Mutating a minibinder against a bacterial YchJ-like protein

The target is a bacterial YchJ-like middle NTF2-like domain-containing protein.

Target sequence: MTDAICPCRVLDTDKRDYADCCKPYLEEGKAPPTAEALMRSRYTAFVQGDIDYLENTLAPGTRDDFDKKAITHWAKQSEWLGLELLSTEEGREGDDSGYVEFIAHFSHEGERYAHRERSLFRKSDGRWFFQEEANRKSQPIVKGAQPGRNDPCPCGSGKKYKKCCGAAA

Starting binder: QRRRRLRRVFAEAAARRGDEVLGLAAERRPDVIPVFRAARDEDGDPNEAGLRRFSSDQLDAAQRYARRNFPFAYDIALARLRRQ

Modelled complex:
């Protein structure tokens, strides 16, 4: 429905309709004028299952890993709940590169998740492309699993961890 | 080790996609098949230890394929590991 709020705007204060937001880029062949506009159109393409658009907006030379069948299958298994724009750095109409930081909200198998990403976009021949994830700083490393309480103790005793080395702790 | 933690997160992300990935990737990316197969054990559970035999380049290739084609699977994997 062309008069519905654009999927990329559901969480925005600017609840622009699809026809005035992403439709020109997804259906009419118009080039997104900024990195943000490209990012929003790629999010909406995910929501709509427009896999060709996702492939064609990847920077040239970065498409070798793209597997259309695999991503189509994955997209059908997720529900997209909204997009939050956090910041932009460059990426205006006159720029050649830019960063967009965002949170994509989704659900998968009944559970809700959030994906935060800072992405680099580059302009080539007058069109913006997604280049890569470009997070500025490493996130704290998630701690690895320790032996479970009922796992065999790593010392080789044959006892459960909780009854051997884990008991001393 | 940093590599051990990366293997654990990848194994968690990849285990749910094991048979699907193997079927889909075999035609286009046979190089990643052994890594995805090793990411889970015979019961389909994540198998971090099985990934130790692969080089950093092999693991990176499989991770790039997964990130490109199963977007945000790592967010699901991280959430599961935090619930332990």
């Amino acid at each position: 429905m062309t008069d519905a709020i654009c999927p990329c705007r559901v969480l925005d204060t600017d609840k622009r309709d699809y026809a005035d937001c992403c439709k020109p880029y997804l259906e009419e062949g118009k080039a997104p004028p900024t990195a943000e506009a490209l990012m929003r159109s790629r999010y909406t393409a995910f929501v709509q299952g427009d896999i060709d658009y996702l492939e064609n907006t990847l920077a040239p030379g970065t498409r070798d890993d793209f597997d259309k069948k695999a991503i189509t299958h994955w997209a059908k298994q997720s529900e997209w709940l909204g997009l939050e724009l956090l910041s932009t750095e460059e990426g205006r109409e006159g720029d050649d590169s830019g960063y967009v930081e965002f949170i994509a909200h989704f659900s998968h198998e009944g559970e809700r998740y959030a994906h935060r990403e800072r992405s680099l976009f580059r302009k080539s021949d007058g069109r913006w492309f997604f280049q890569e994830e470009a997070n500025r700083k490493s996130q704290p490393i998630v701690k690895g699993a320790q032996p479970g309480r009922n796992d065999p103790c790593p010392c080789g005793s044959g006892k459960k961890y909780k009854k051997c080395c884990g008991a001393a702790a | 080790q940093r590599r051990r933690r990366l293997r654990r997160v990848f194994a968690e992300a990849a285990a749910r996609r094991g048979d699907e990935v193997l079927g889909l990737a075999a035609e286009r990316r046979p190089d990643v098949i052994p890594v995805f197969r090793a990411a889970r054990d015979e019961d389909g559970d994540p198998n971090e230890a099985g990934l130790r035999r692969f080089s950093s380049d092999q693991l990176d290739a499989a991770q790039r394929y997964a990130r490109r084609n199963f977007p945000f699977a790592y967010d699901i994997a991280l959430a599961r590991l935090r619930r332990q």

All structures and binding effects here are computed predictions, and none should be taken as an experimental result.

The first design is E20Q/L24E/P71F. In the binder's first helix, E20 hydrogen bonds to target H73 and Q77, and L24 lies against target K69 and A70. P71, in the loop between helices 4 and 5, nestles against target F46, I71 and W74, with a backbone hydrogen bond to W74. When these mutations are modeled, the complex is greatly destabilized. No reliable binding position emerges, and this design alone cannot say which mutation is responsible.

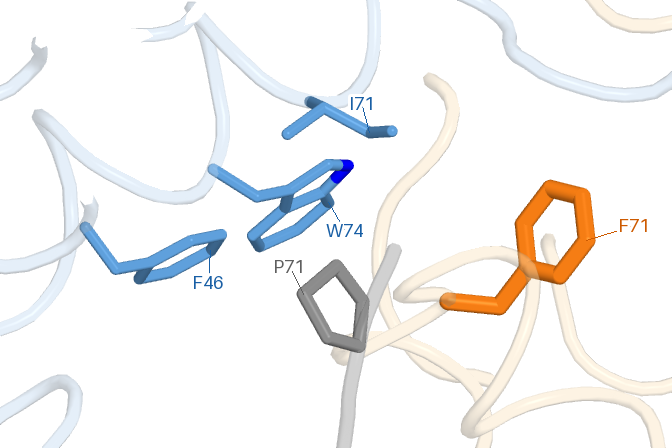
P71F beside target F46, I71 and W74, with the old side chain in gray, the new one in orange and target residues in blue. Each close-up shows one of several predicted models, with close polar atoms joined by dashes; only those that persist from model to model count as bonds in the text.

Next is R82M, in helix 5, where the arginine has no lasting contact with the target. It likely makes the binder looser than the working design, which is still the starting sequence. The binder's placement becomes uncertain, and the contacts don't explain why.

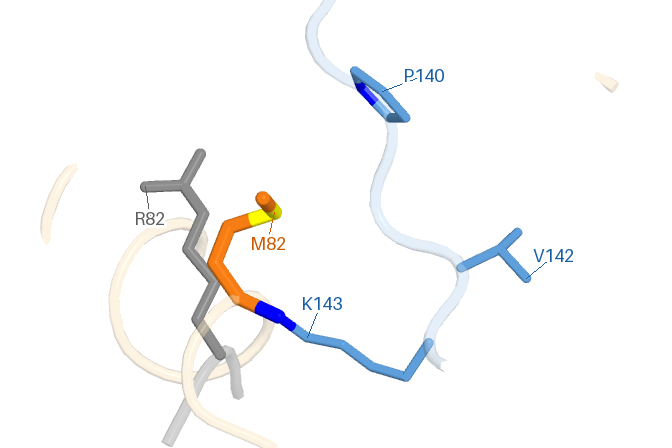
R82M with target P140, V142 and K143.

R8S shortens a helix 1 arginine that also lacks a steady partner on the target. When it is introduced, predicted binding is weakened, with no dependable model of the complex. Serine is a poorer helix former than arginine, so the cost may lie within the binder.

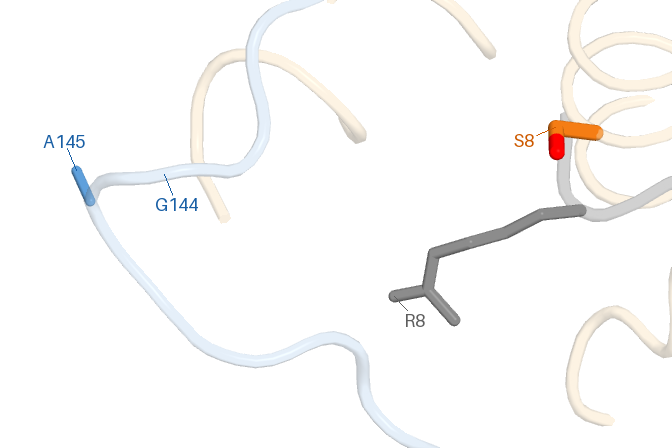
R8S with target G144 and A145.

P71V replaces the loop proline that sits against target F46, I71 and W74. With it applied, contact with the target should weaken. The binding geometry is no longer well defined. Valine is hydrophobic and similar in size, so proline probably offers something more, such as a ring that holds the backbone in shape for the hydrogen bond to target W74.

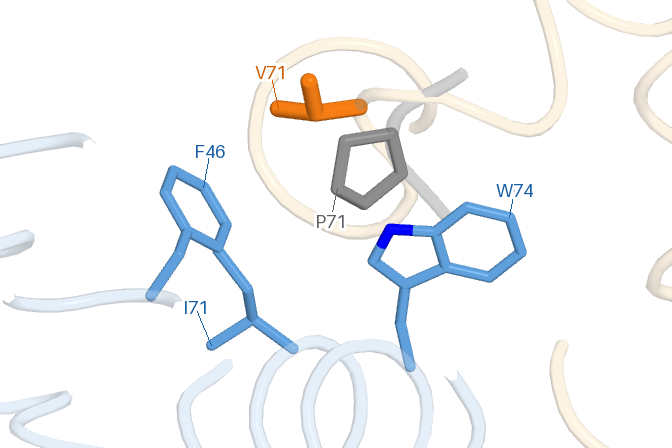
P71V with target F46, I71 and W74.

P71F by itself puts an aromatic ring in place of that same proline. Once it is introduced, the predicted interaction weakens sharply, and no convincing complex forms. Phenylalanine presumably gives up the backbone restraint and also crowds a snug site, which would explain why it fares worse than valine. It could account for the first design's loss, though that does not clear E20Q or L24E.

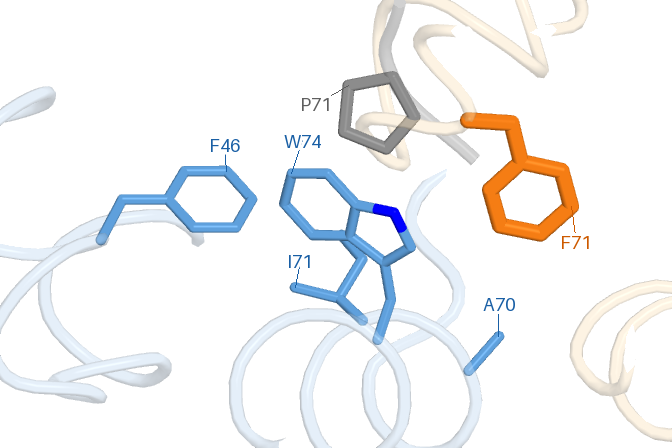
P71F with target F46, A70, I71 and W74.

R29I changes the loop after helix 1, where the arginine forms a salt bridge with target D65. When it is modeled, the complex is destabilized. The new arrangement is too uncertain to read, but isoleucine cannot pair with a carboxylate, so the lost charge pairing is a reasonable explanation.

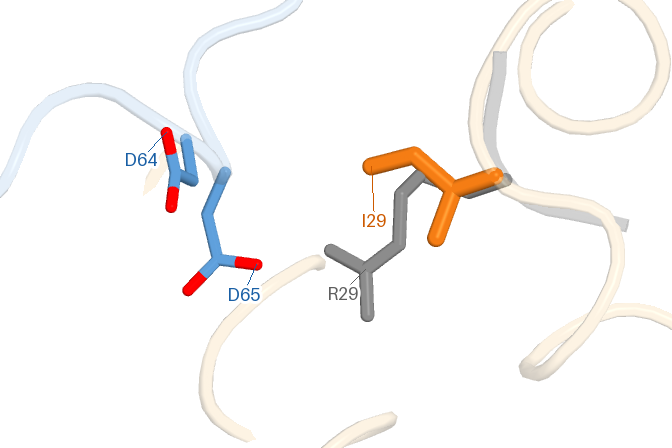
R29I with target D64 and D65, the variant overlaid on the earlier design's pose.

R5Y sits near the start of helix 1, where the arginine makes no consistent target contact. It likely leaves the binder neither tighter nor looser. The tyrosine does reach target C155, but this peripheral contact apparently adds little, and the mutation is not kept.

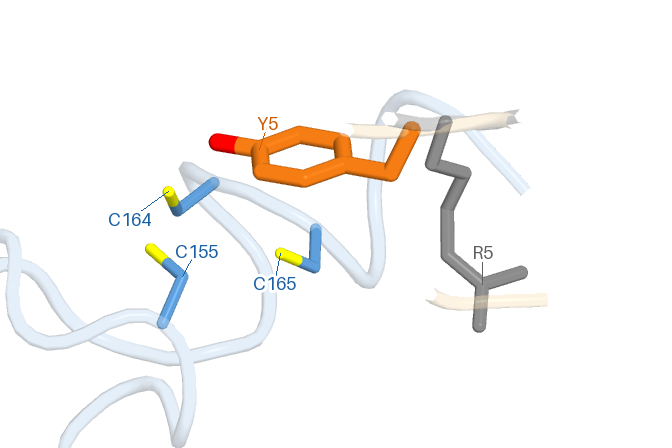
R5Y with target C155, C164 and C165, the old binder overlaid on the new pose.

R68H alters a helix 4 arginine that lies along target L58, D65 and F66 and hydrogen bonds to the backbone of target T62. When it is introduced, predicted binding is severely weakened, and the binder has no clear placement. Arginine combines a long stalk for packing with a hydrogen-bonding tip. Histidine, shorter and mostly uncharged, probably cannot do both jobs.

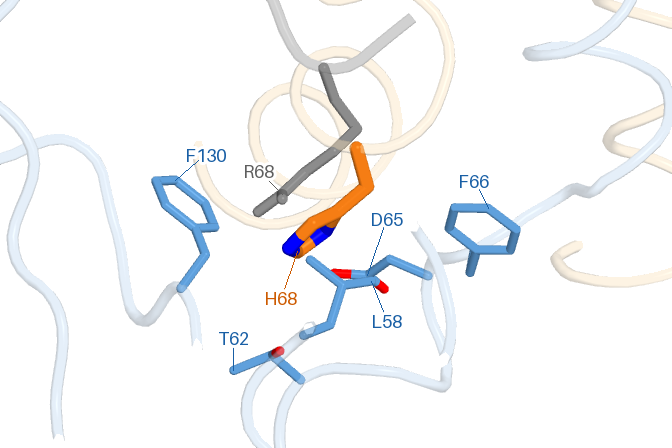
R68H with target L58, T62, D65, F66 and F130.

L24F enlarges the helix 1 leucine that rests on target K69 and A70. With it applied, contact with the target should strengthen. The phenylalanine keeps those partners and extends to target H73, while binder R28 now leans on target D67. The broader ring seems to cover more of this helical surface than leucine can. L24F joins the working design.

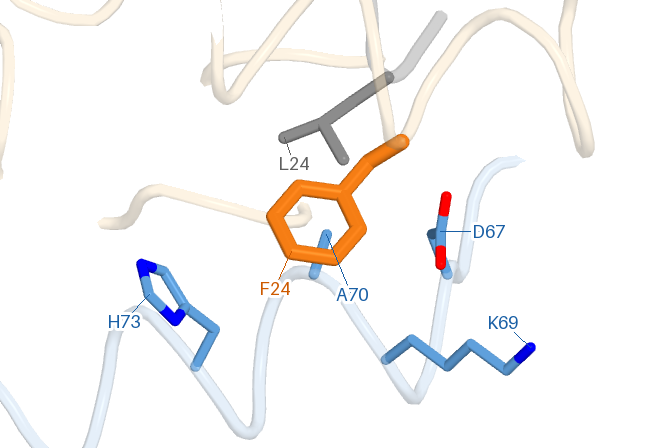
L24F with target D67, K69, A70 and H73.

E20R reverses the charge of the helix 1 glutamate that packs against target H73 and hydrogen bonds to both H73 and Q77. Once it is introduced, the modeled interaction weakens. Arginine retains the H73 contacts but loses Q77, suggesting that a shorter hydrogen-bond acceptor suits this spot better. E20 stays.

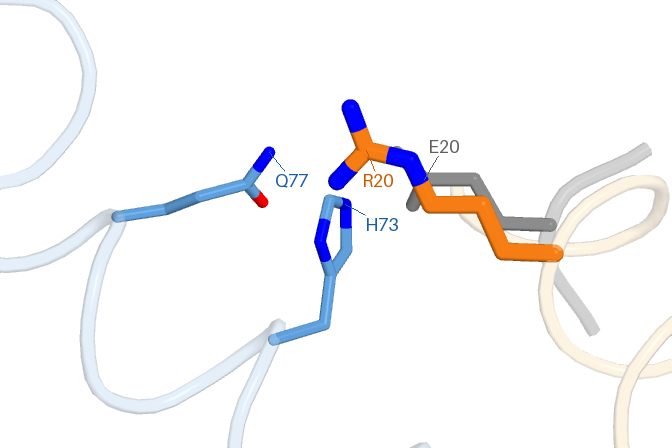
E20R with target H73 and Q77.

E20L/Y65F/R83S changes polar groups across the binder. E20 bonds to target H73 and Q77, Y65 in helix 4 packs against and hydrogen bonds to target D67, and R83 in helix 5 forms a salt bridge with target E111. When the set is modeled, the complex is greatly destabilized, with no trustworthy structure to inspect. Losing the carboxylate, hydroxyl and positive charge together may cost too many polar bonds, but their shares cannot be separated.

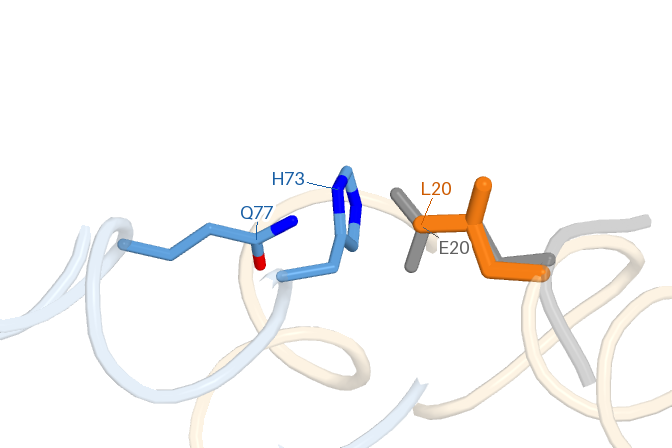
E20L with target H73 and Q77, the variant overlaid on the earlier design's pose.

In R17Y/F70W/F72Y, the helix 1 residue R17 starts out against target W74, hydrogen bonded to target Q77. In the loop, binder F70 touches target A70 and W74, and binder F72 sits among target W80, A104, F106 and H115. The combination likely makes a tighter binder. Y17 keeps the W74 contact and hydrogen bonds to target H108 instead of Q77, while W70 and Y72 retain their predecessors' partners. More aromatic surface around target W74 and the new bond are plausible reasons, though no single mutation can take the credit. All three are carried forward.

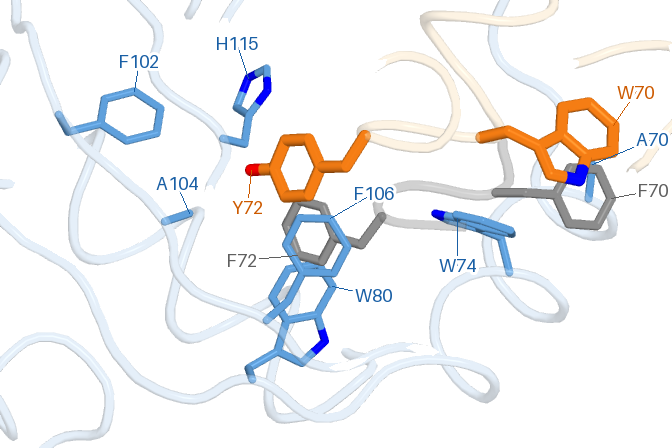
F70W and F72Y with target A70, W74, W80, F102, A104, F106 and H115.

A66L enlarges a helix 4 alanine that has no steady contact with the target. When it is introduced, predicted binding is improved. The leucine has no regular target partner either, so the contacts offer no explanation. It may firm up the binder's own packing just ahead of R68 and the loop. A66L is kept.

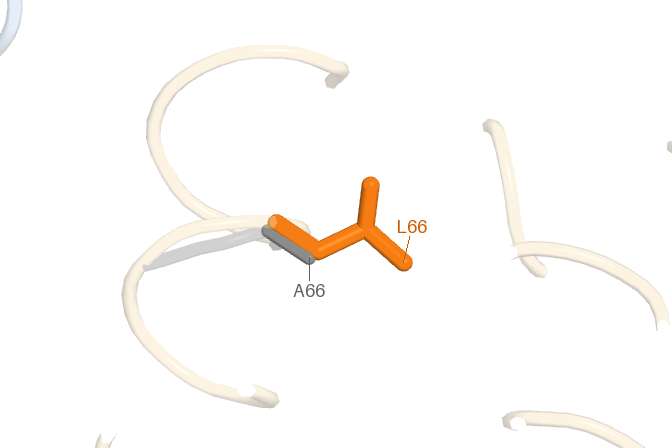
A66L, with no target residue close enough to be drawn.

E20Y/P71H/Y72A changes binder E20, by target H73, along with P71, against target F46, I71 and W74, and Y72, among target W80, A104, F106 and H115. With these applied, contact with the target should weaken drastically. The binder shifts position. H71 still touches target F46 but leaves I71 and W74 for W80 and H115, and the backbone hydrogen bond disappears. A72 reaches only target W74 and F106, and Y20 lies on target H73 without hydrogen bonding. The loop seems to slip once both the proline and the neighboring ring are gone. That agrees with the other proline substitutions, although the blame cannot be divided.

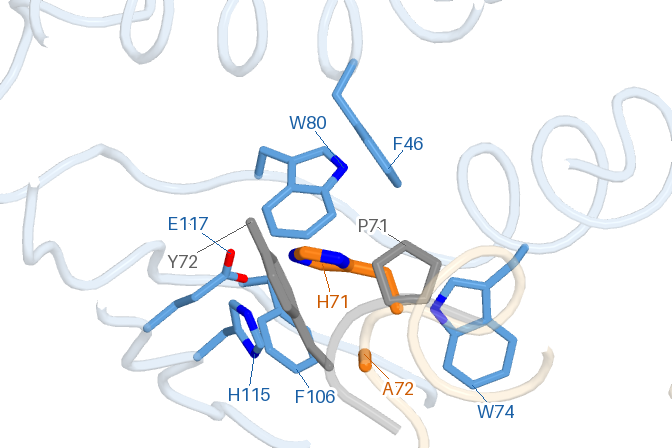
P71H and Y72A with target F46, W74, W80, F106, H115 and E117, the old binder overlaid on the new pose.

A73V adds a little bulk at the start of helix 5, where the alanine touches target W74. Once it is introduced, the predicted interaction strengthens. Valine has the same partner, while binder R28 gains a hydrogen bond to the backbone of target D64 and binder N69 now meets target F66. A fuller fit against the tryptophan may seat the whole binder better. A73V enters the working design.

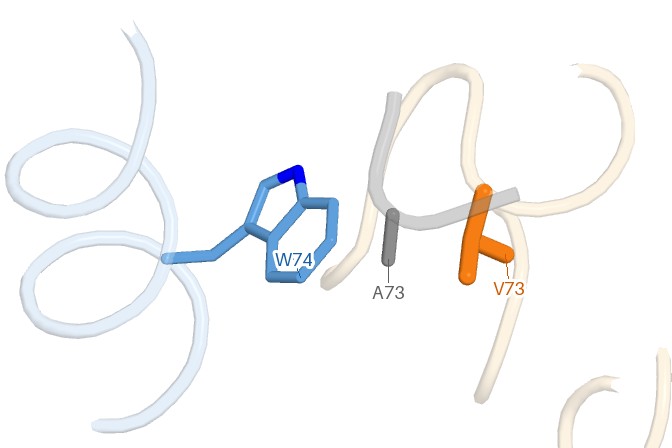
A73V with target W74.

R83L replaces the arginine near the end of helix 5 that pairs with target E111. When it is modeled, the complex is essentially unaffected. The salt bridge goes and leucine finds no steady partner, so this charge pair at the edge of the interface is probably worth little. That hints that R83S was not the main problem in E20L/Y65F/R83S, though serine is untested alone. The working design keeps R83.

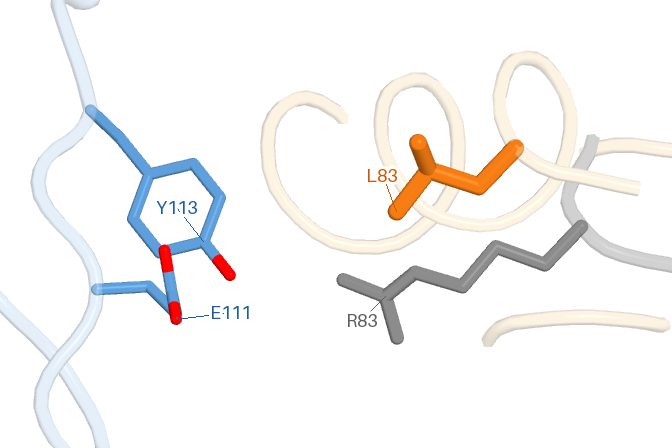
R83L with target E111 and Y113.

Y17I/F24L/I76V trims several binder side chains. Y17 contacts target W74 and H108, F24 covers target K69, A70 and H73, and I76 in helix 5 fits against target W74, F106, H108 and Y113. The set likely makes a much looser binder. I17 no longer holds onto the target, L24 loses H73, and V76 loses W74 while keeping its other partners. Binder R28 also stops packing on target D67. Reversing L24F probably explains part of the drop, and thinner coverage of target W74 may explain more. None of these mutations is kept.

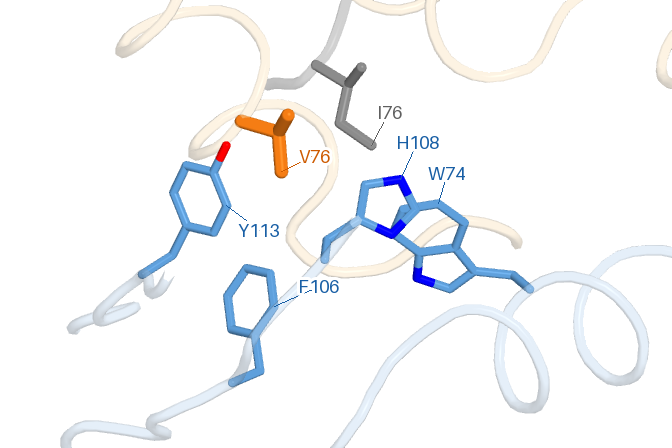
I76V with target W74, F106, H108 and Y113.

The best design overall carries R17Y/L24F/A66L/F70W/F72Y/A73V. It is predicted to bind far better than the starting sequence, and its interface is modeled with confidence.

Final binder: QRRRRLRRVFAEAAARYGDEVLGFAAERRPDVIPVFRAARDEDGDPNEAGLRRFSSDQLDAAQRYLRRNWPYVYDIALARLRRQ

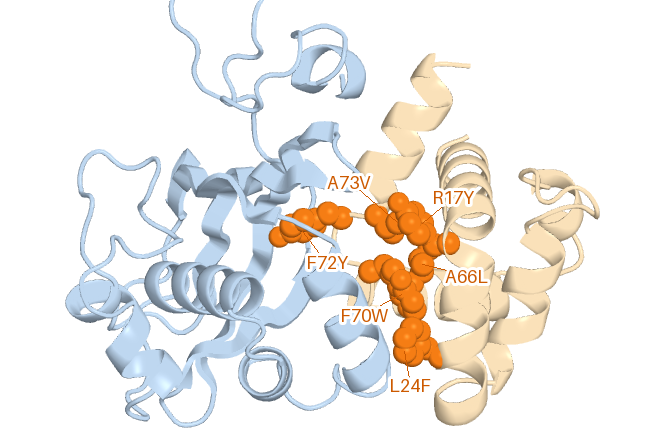
The whole final complex, with the target in pale blue, the binder in pale orange and side chains that differ from the start as orange spheres.

The predictions favor a binder that surrounds target W74 with hydrophobic side chains, here Y17, W70, P71, V73 and I76. Proline is preferred at binder position 71, and valine at 73 does better than alanine. Aromatics at 17, 70 and 72 are supported as a group, with Y72 lying among target W80, A104, F106 and H115. Phenylalanine at 24 suits the target surface formed by K69, A70 and H73, and leucine at 66 helps despite making no steady target contact.

On the polar side, the predictions favor arginine at binder position 68 for packing and reaching the backbone of target T62, arginine at 29 opposite target D65, and glutamate over arginine at 20, beside target H73. The salt bridge from binder R83 looks dispensable. They argue against replacing P71, shortening R68, shrinking several packing residues at once, or assuming that residues without steady contacts, such as binder R8 and R82, are free to change.